Reading the interface of a minibinder for a DUF4065 protein

A phenylalanine on a surface loop stands out at this site on the DUF4065 domain-containing protein from a Parachlamydiaceae bacterium. The binder has 92 residues. All structures and outcomes here are computed, not measured, so any statement about binding is a prediction.

Target sequence: MANAIEVAEYILEKTGSMTAMKLQKLVYYSQAWHLVWMDKPLFKDKIEAWRNGPVIPILFELHQGNFKLDPGFFKNRLPQSNLNAPTKKSQDVIDRVINYYGAKDPHWLSQLAHMEDPWKTAHTHCPIVHKDQCIVEITPQSMKDYYSSL

Starting binder: SAEEYYELFFGDDPEMEKEGLRRLGKSEEEIDAIRDAGMRELIKELAEENGIEYSDEEIDEIIRALKNSDKAKILRIIAALINGTLDFSDLN

Predicted starting complex, target first:
């Protein structure tokens, strides 16, 4: 099983530079389709419903303040960590996600994810007064249920 | 393109980034400093692509202009940065 940081670095190495928020969405959709096609998670790191879409907080902590990310970004910030490539089977899933979503601009991806049931279901559990401060996990089960139905 | 860099500086991502920084416990002053540092790095990248090195004071003036101008002027400034043709008299 990979972690979200390994998936993010693999995507950067595969595709080159991209915005941090586009990377977030590509990692999100990699988990979504891995759950559908492989019937198990790609990573165990949490995904949260933020105001404008799903975000993986452990990635955000590392990329905060960096608008554009280059290949090697995570390796260079974690020199003591041995970041492993995802398995070949997991790479096949990630590559398909890149091929389908990778040409989309980050705003389009954010709008898409914001409109889909996994984000919407998690977000409805937040009080309206505090929606910008609410921390609700988007569960793997909610992702599997929705993306299986497409 | 100038539109693509405009989205990096001012698109929907800035408000989501500010939300994340607040969730990490950053003050509004810290958030402003982090955001300004990010803008500085993008300006340096554009300058380097044209073989230009702006002073810290020049970069501060560019950031001030980007933060205090309307969208049409911001796009002209970004286009000039991309092309290496920025005239500092035009920032006022």

The starting model sets the binder's second helix against the target's Met21, Trp50 and Phe60, and its third against that loop residue, Phe67. Each trial mutates the best design so far and is compared with it.

What happens when the binder's Asp12 goes to Thr and Lys26 to Ser?

Result: The calculation strongly disfavors the pair, and it is dropped. Asp12, in the second helix, hydrogen-bonds to the target's His107, while Lys26, in a loop, only grazes the target's Gln64. The variant cannot be placed reliably, so neither mutation can be singled out.

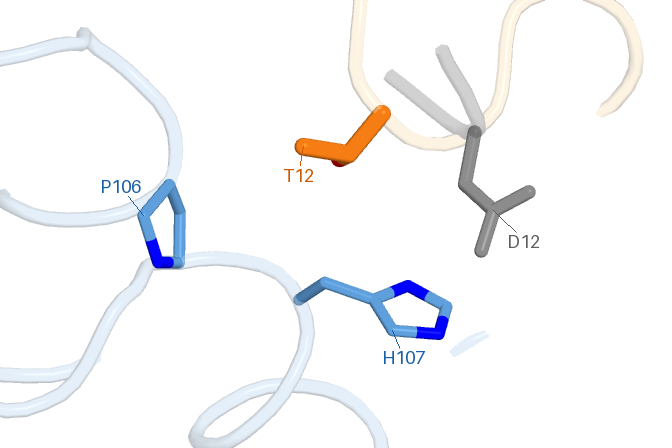
Asp12 to Thr, overlaid on the earlier pose near the target's Pro106 and His107, with the old side chain gray, the new one orange and target residues blue. Each close-up shows one of several predicted models, with close polar atoms joined by dashes; the discussion ignores those that don't recur across predictions.

What about Leu46 to Met, in the binder's third helix?

Result: This mutation is strongly favored and carried forward. Neither side chain makes steady contact with the target. Elsewhere, the binder's Glu7, Leu8 and Asp12 gain contacts with the target's Pro106, Met18 and Thr19, while others are lost. The effect may be indirect; the contacts do not explain it.

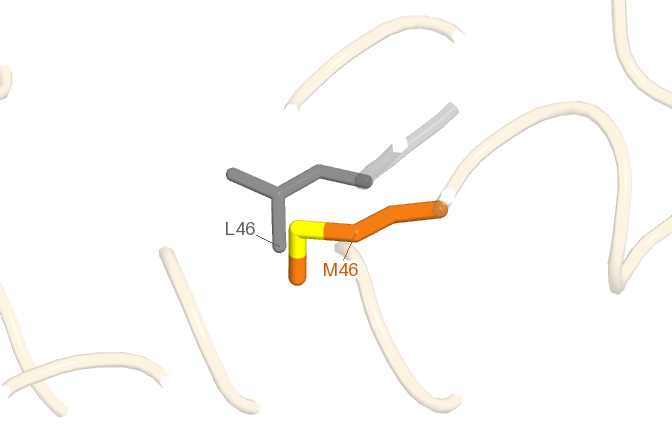
Leu46 to Met, with no target residue close enough to draw.

How do Glu15 to Lys and Arg23 to Tyr, both in the binder's second helix, fare?

Result: They are heavily disfavored and discarded. Position 15 loses its backbone hydrogen bond to the target's Asn52, and position 23 trades the target's Trp50 for Ile135. Tyrosine may be a poor substitute for arginine lying along an indole ring, but the charge reversal at 15 could also matter.

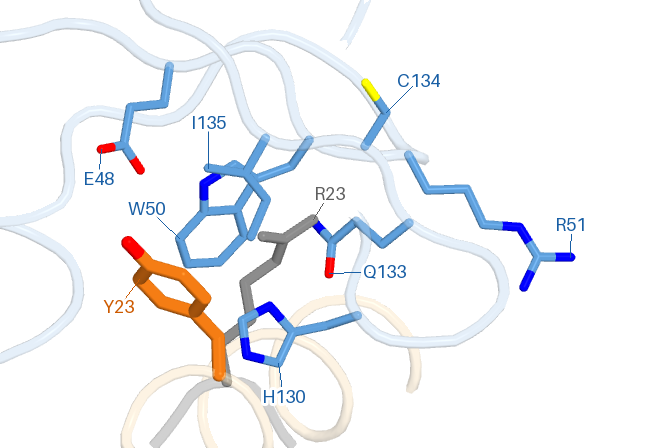
Arg23 to Tyr, near the target's Trp50, Arg51, Cys134 and Ile135.

What follows from Met16 to Phe and Glu17 to Met, in the same helix?

Result: The calculation favors them, and both are kept. Met16 touches the target's Met21 and Asn52, whereas Phe16 nestles among the target's Ala20, Met21, Gln24, Trp50, Val55, Phe60 and His63. A flat ring plausibly suits this largely nonpolar pocket. Position 17 gives up the target's Phe60 and a hydrogen bond to the Gly65 backbone to lie along Gly65, Asn66 and Phe67. Either mutation may contribute.

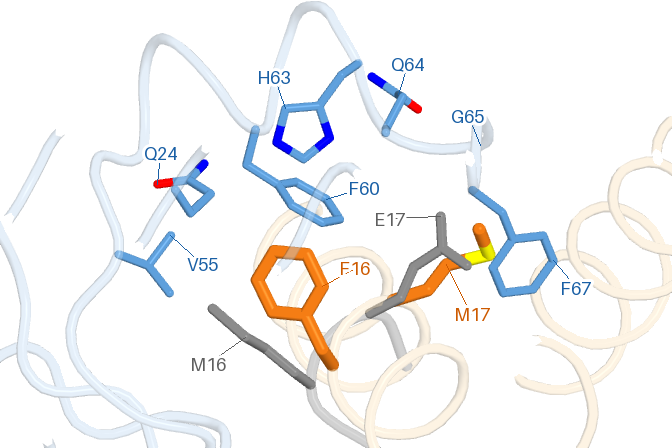
Met16 to Phe and Glu17 to Met, with the target's Gln24, Val55, Phe60, His63 and Phe67.

What if the binder's Asp13 goes to Asn and Arg23 to Ile?

Result: The pair is strongly disfavored and not retained. No dependable pose emerges. Beforehand, Asp13, in the second helix, touches the target's Met21 and Phe67, while Arg23 rests on the target's Trp50 and hydrogen-bonds to the backbone of Lys131, Asp132 and Cys134. Isoleucine's side chain cannot form those bonds, a plausible but unisolated cause.

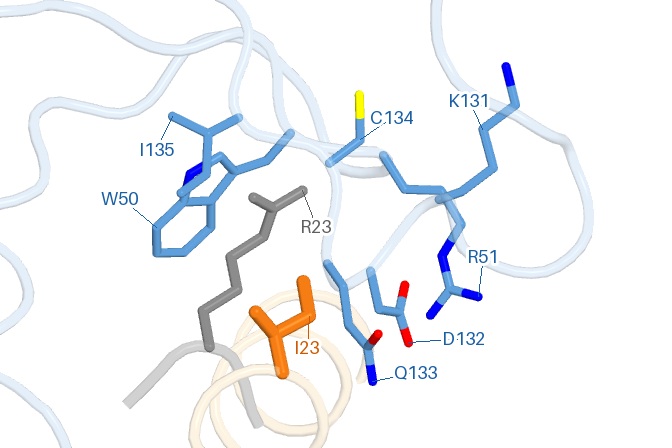
Arg23 to Ile, overlaid on the earlier pose beside the target's Trp50, Lys131, Asp132 and Cys134.

How does the binder respond to Glu15 to Met and Leu21 to Arg?

Result: The calculation weighs heavily against this variant, and it is set aside. Glu15 only skims the target's Arg51 and Asn52; Leu21, also in the second helix, leans on the target's Phe60 and Gln64. A long, charged arginine may fit poorly there, but the new pose is too uncertain to tell.

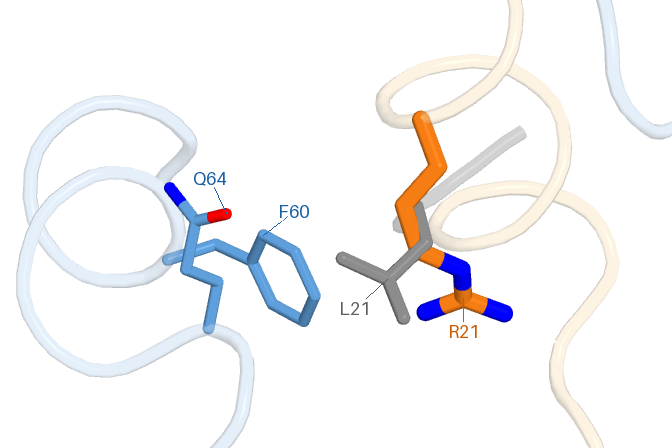
Leu21 to Arg, overlaid on the earlier pose by the target's Phe60 and Gln64.

What does the binder's Phe16 to Val do?

Result: It is strongly disfavored, so Phe16 stays. Valine touches the target's Met21, Trp50 and Asn52 but no longer reaches Ala20, Gln24, Val55, Phe60 or His63. This lone mutation shows that position 16 matters, probably because a short, branched side chain leaves the pocket underfilled.

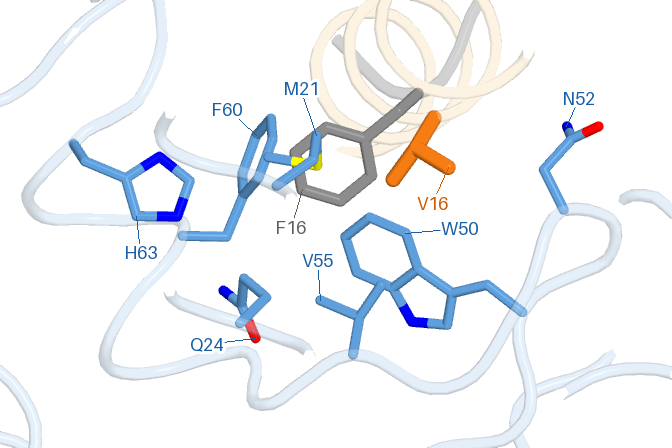
Phe16 to Val, amid the target's Met21, Trp50, Asn52, Val55 and Phe60.

And the binder's Glu19 to Asp with Lys26 to Gln?

Result: Strongly disfavored by the calculation, these are not kept. Glu19, in the second helix, lies against the target's Trp50 and Arg51 and hydrogen-bonds to Asn52 and the Arg51 and Asn52 backbone, despite the like-charged Asp132 nearby. Aspartate may be too short to do this. However, the variant has no trustworthy pose, and a role for the peripheral Lys26 cannot be excluded.

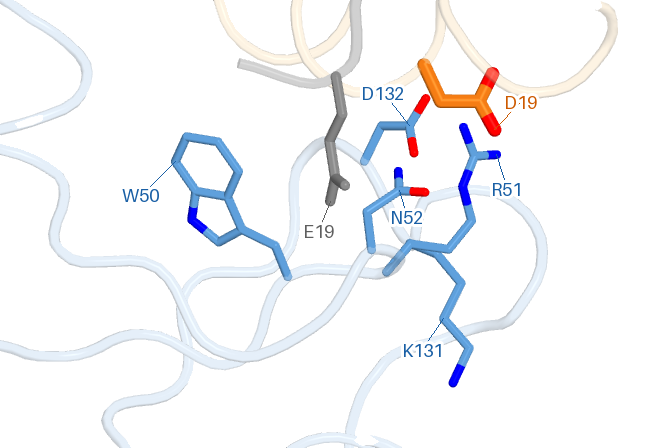
Glu19 to Asp, overlaid on the earlier pose near the target's Trp50, Arg51, Asn52 and Asp132.

What comes of the binder's Phe16 to Leu and Ile34 to Glu?

Result: The pair is sharply disfavored and abandoned. Leucine removes the ring from the pocket, and glutamate puts a charge in the third helix where Ile34 brushes the target's Gly65. With no reliable placement, the effects cannot be separated.

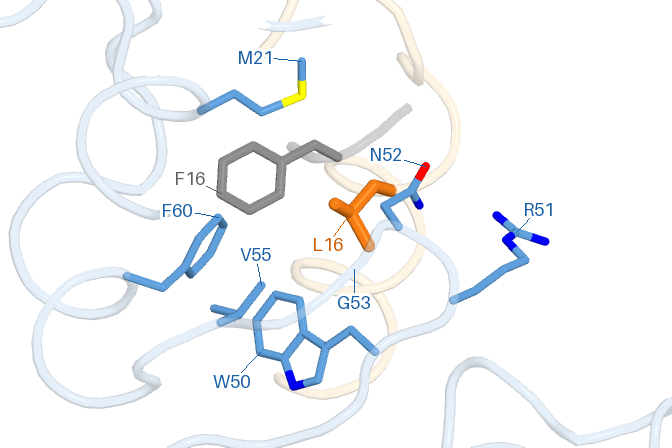
Phe16 to Leu, overlaid on the earlier pose among the target's Met21, Trp50, Val55 and Phe60.

How about Asp12 to Glu and Pro14 to Ala, in the binder's second helix?

Result: Both are carried forward, as the calculation favors the pair. Glu12 keeps the target's Met21 contact and His107 hydrogen bond, and its longer side chain also bonds to Ser110. Ala14 has less contact with the target's Phe67 than proline does, while the binder's Phe9 now meets that ring. Added reach or alanine's preference for helices could each help.

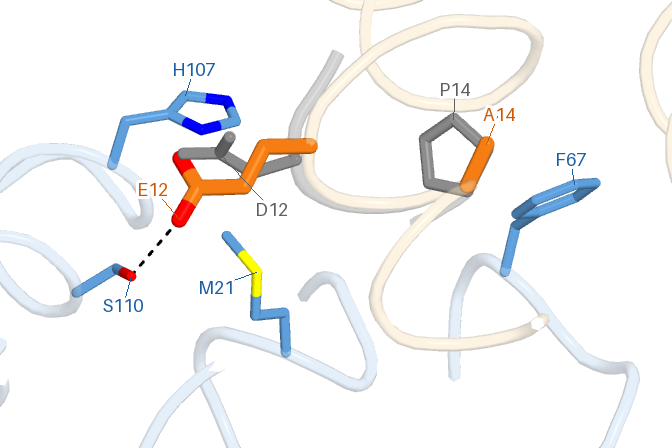
Asp12 to Glu and Pro14 to Ala, with the target's Met21, Phe67, His107 and Ser110.

What is the effect of the binder's Leu8 to Phe and Phe16 to Leu?

Result: The calculation strongly disfavors them, and neither is kept. In the first helix, position 8 retains the target's Phe67 but loses Thr19 and Lys68. Leu16 reaches only the target's Asn52 and Val55. This suggests an underfilled pocket again, although leucine is never tested alone.

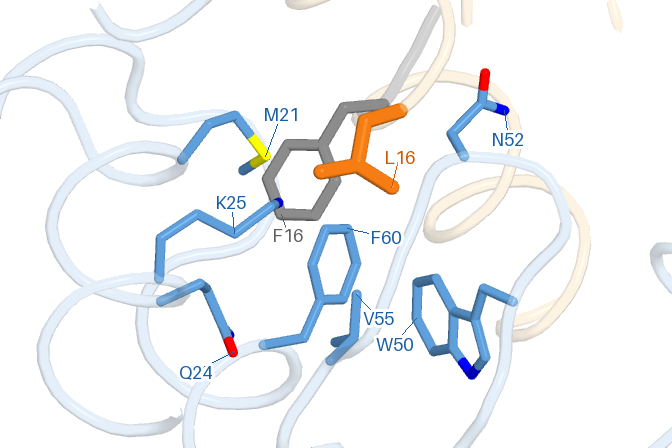
Phe16 to Leu, with the target's Met21, Gln24, Asn52, Val55 and Phe60.

What happens with the binder's Leu21 to Asn?

Result: The calculation is essentially indifferent, and Leu21 remains. Asparagine touches the target's Phe60 just as leucine does, so this position apparently need not be hydrophobic.

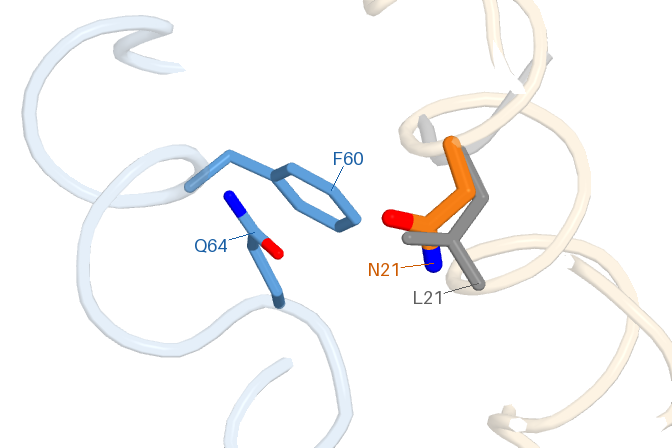
Leu21 to Asn, beside the target's Phe60 and Gln64.

How does the binder's Phe16 to Trp fare?

Result: Tryptophan is disfavored and not adopted. It touches the same target residues as phenylalanine, but the backbone hydrogen bond from the binder's Glu15 to the target's Asn52 disappears. The larger ring may crowd the pocket and nudge the helix.

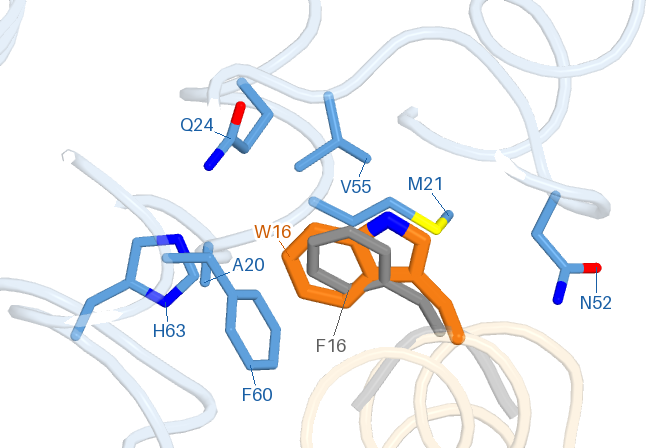
Phe16 to Trp, among the target's Ala20, Met21, Gln24, Val55, Phe60 and His63.

What about the binder's Glu7 to Tyr and Asp13 to Thr?

Result: The calculation disfavors this pair, so it is dropped. Glu7, in the first helix, rests against the target's His107, and Asp13 now hydrogen-bonds to it. Tyr7 makes no steady contact, and Thr13 merely grazes the target's Met21 and Phe67. Losing these acidic partners for the histidine may explain the decline.

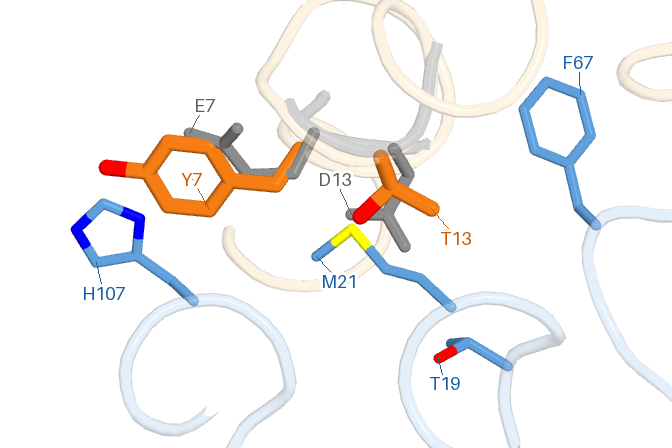
Asp13 to Thr and Glu7 to Tyr, near the target's Thr19, Met21, Phe67 and His107.

What if the binder's Asp13 goes to Glu and Ala14 to Glu?

Result: The pair is neither favored nor disfavored, and the best design so far stands. Glu13 swaps the hydrogen bond to the target's His107 for one to Thr19 and touches Met21 and Pro106, perhaps an even trade. Position 14 stays at the fringe of the target's Phe67.

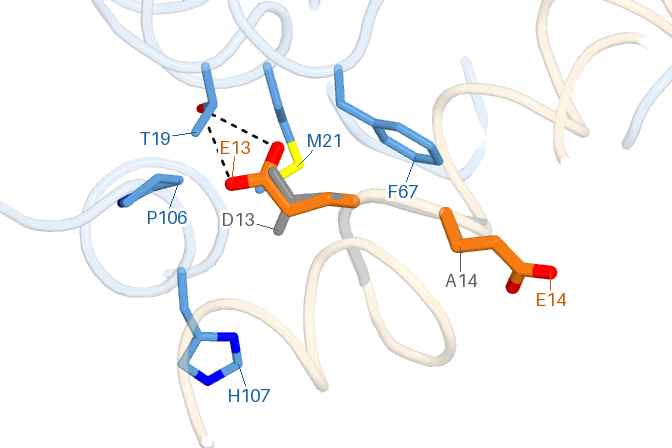
Asp13 to Glu and Ala14 to Glu, with the target's Thr19, Met21, Phe67, Pro106 and His107.

The best design overall carries Asp12 to Glu, Pro14 to Ala, Met16 to Phe, Glu17 to Met and Leu46 to Met. It is strongly favored over the start, with a confidently predicted interface.

Final binder: SAEEYYELFFGEDAEFMKEGLRRLGKSEEEIDAIRDAGMRELIKEMAEENGIEYSDEEIDEIIRALKNSDKAKILRIIAALINGTLDFSDLN

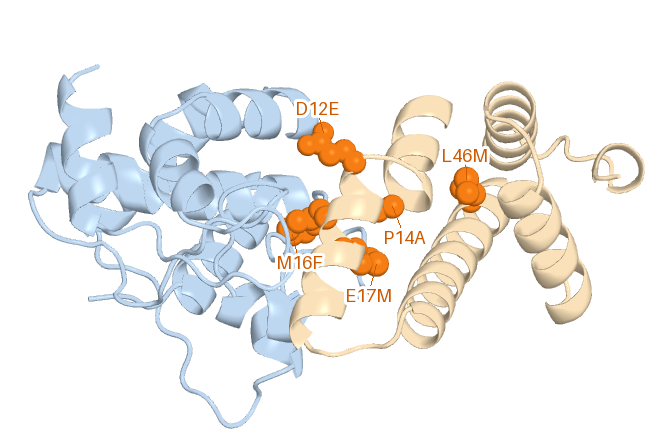
The final complex, with the target pale blue, the binder pale orange and side chains that differ from the start as orange spheres.

For this target, the predictions favor phenylalanine at binder position 16, in the pocket lined by the target's Met21, Val55, Phe60 and His63; valine appears too small, leucine possibly so, and tryptophan too large. They favor methionine at 46, for unclear reasons. Paired mutations suggest, less firmly, keeping acidic residues at 7, 12 and 13 near the target's His107, and long hydrogen-bonding side chains, Glu19 and Arg23, by the target's Trp50 and neighboring loop backbones. The binder's Leu8, Phe9, Met17 and Leu42 give the target's Phe67 nonpolar partners. Positions 14 and 21 tolerate some polar replacements, but the predictions argue against shortening the side chains at 16, 19 or 23.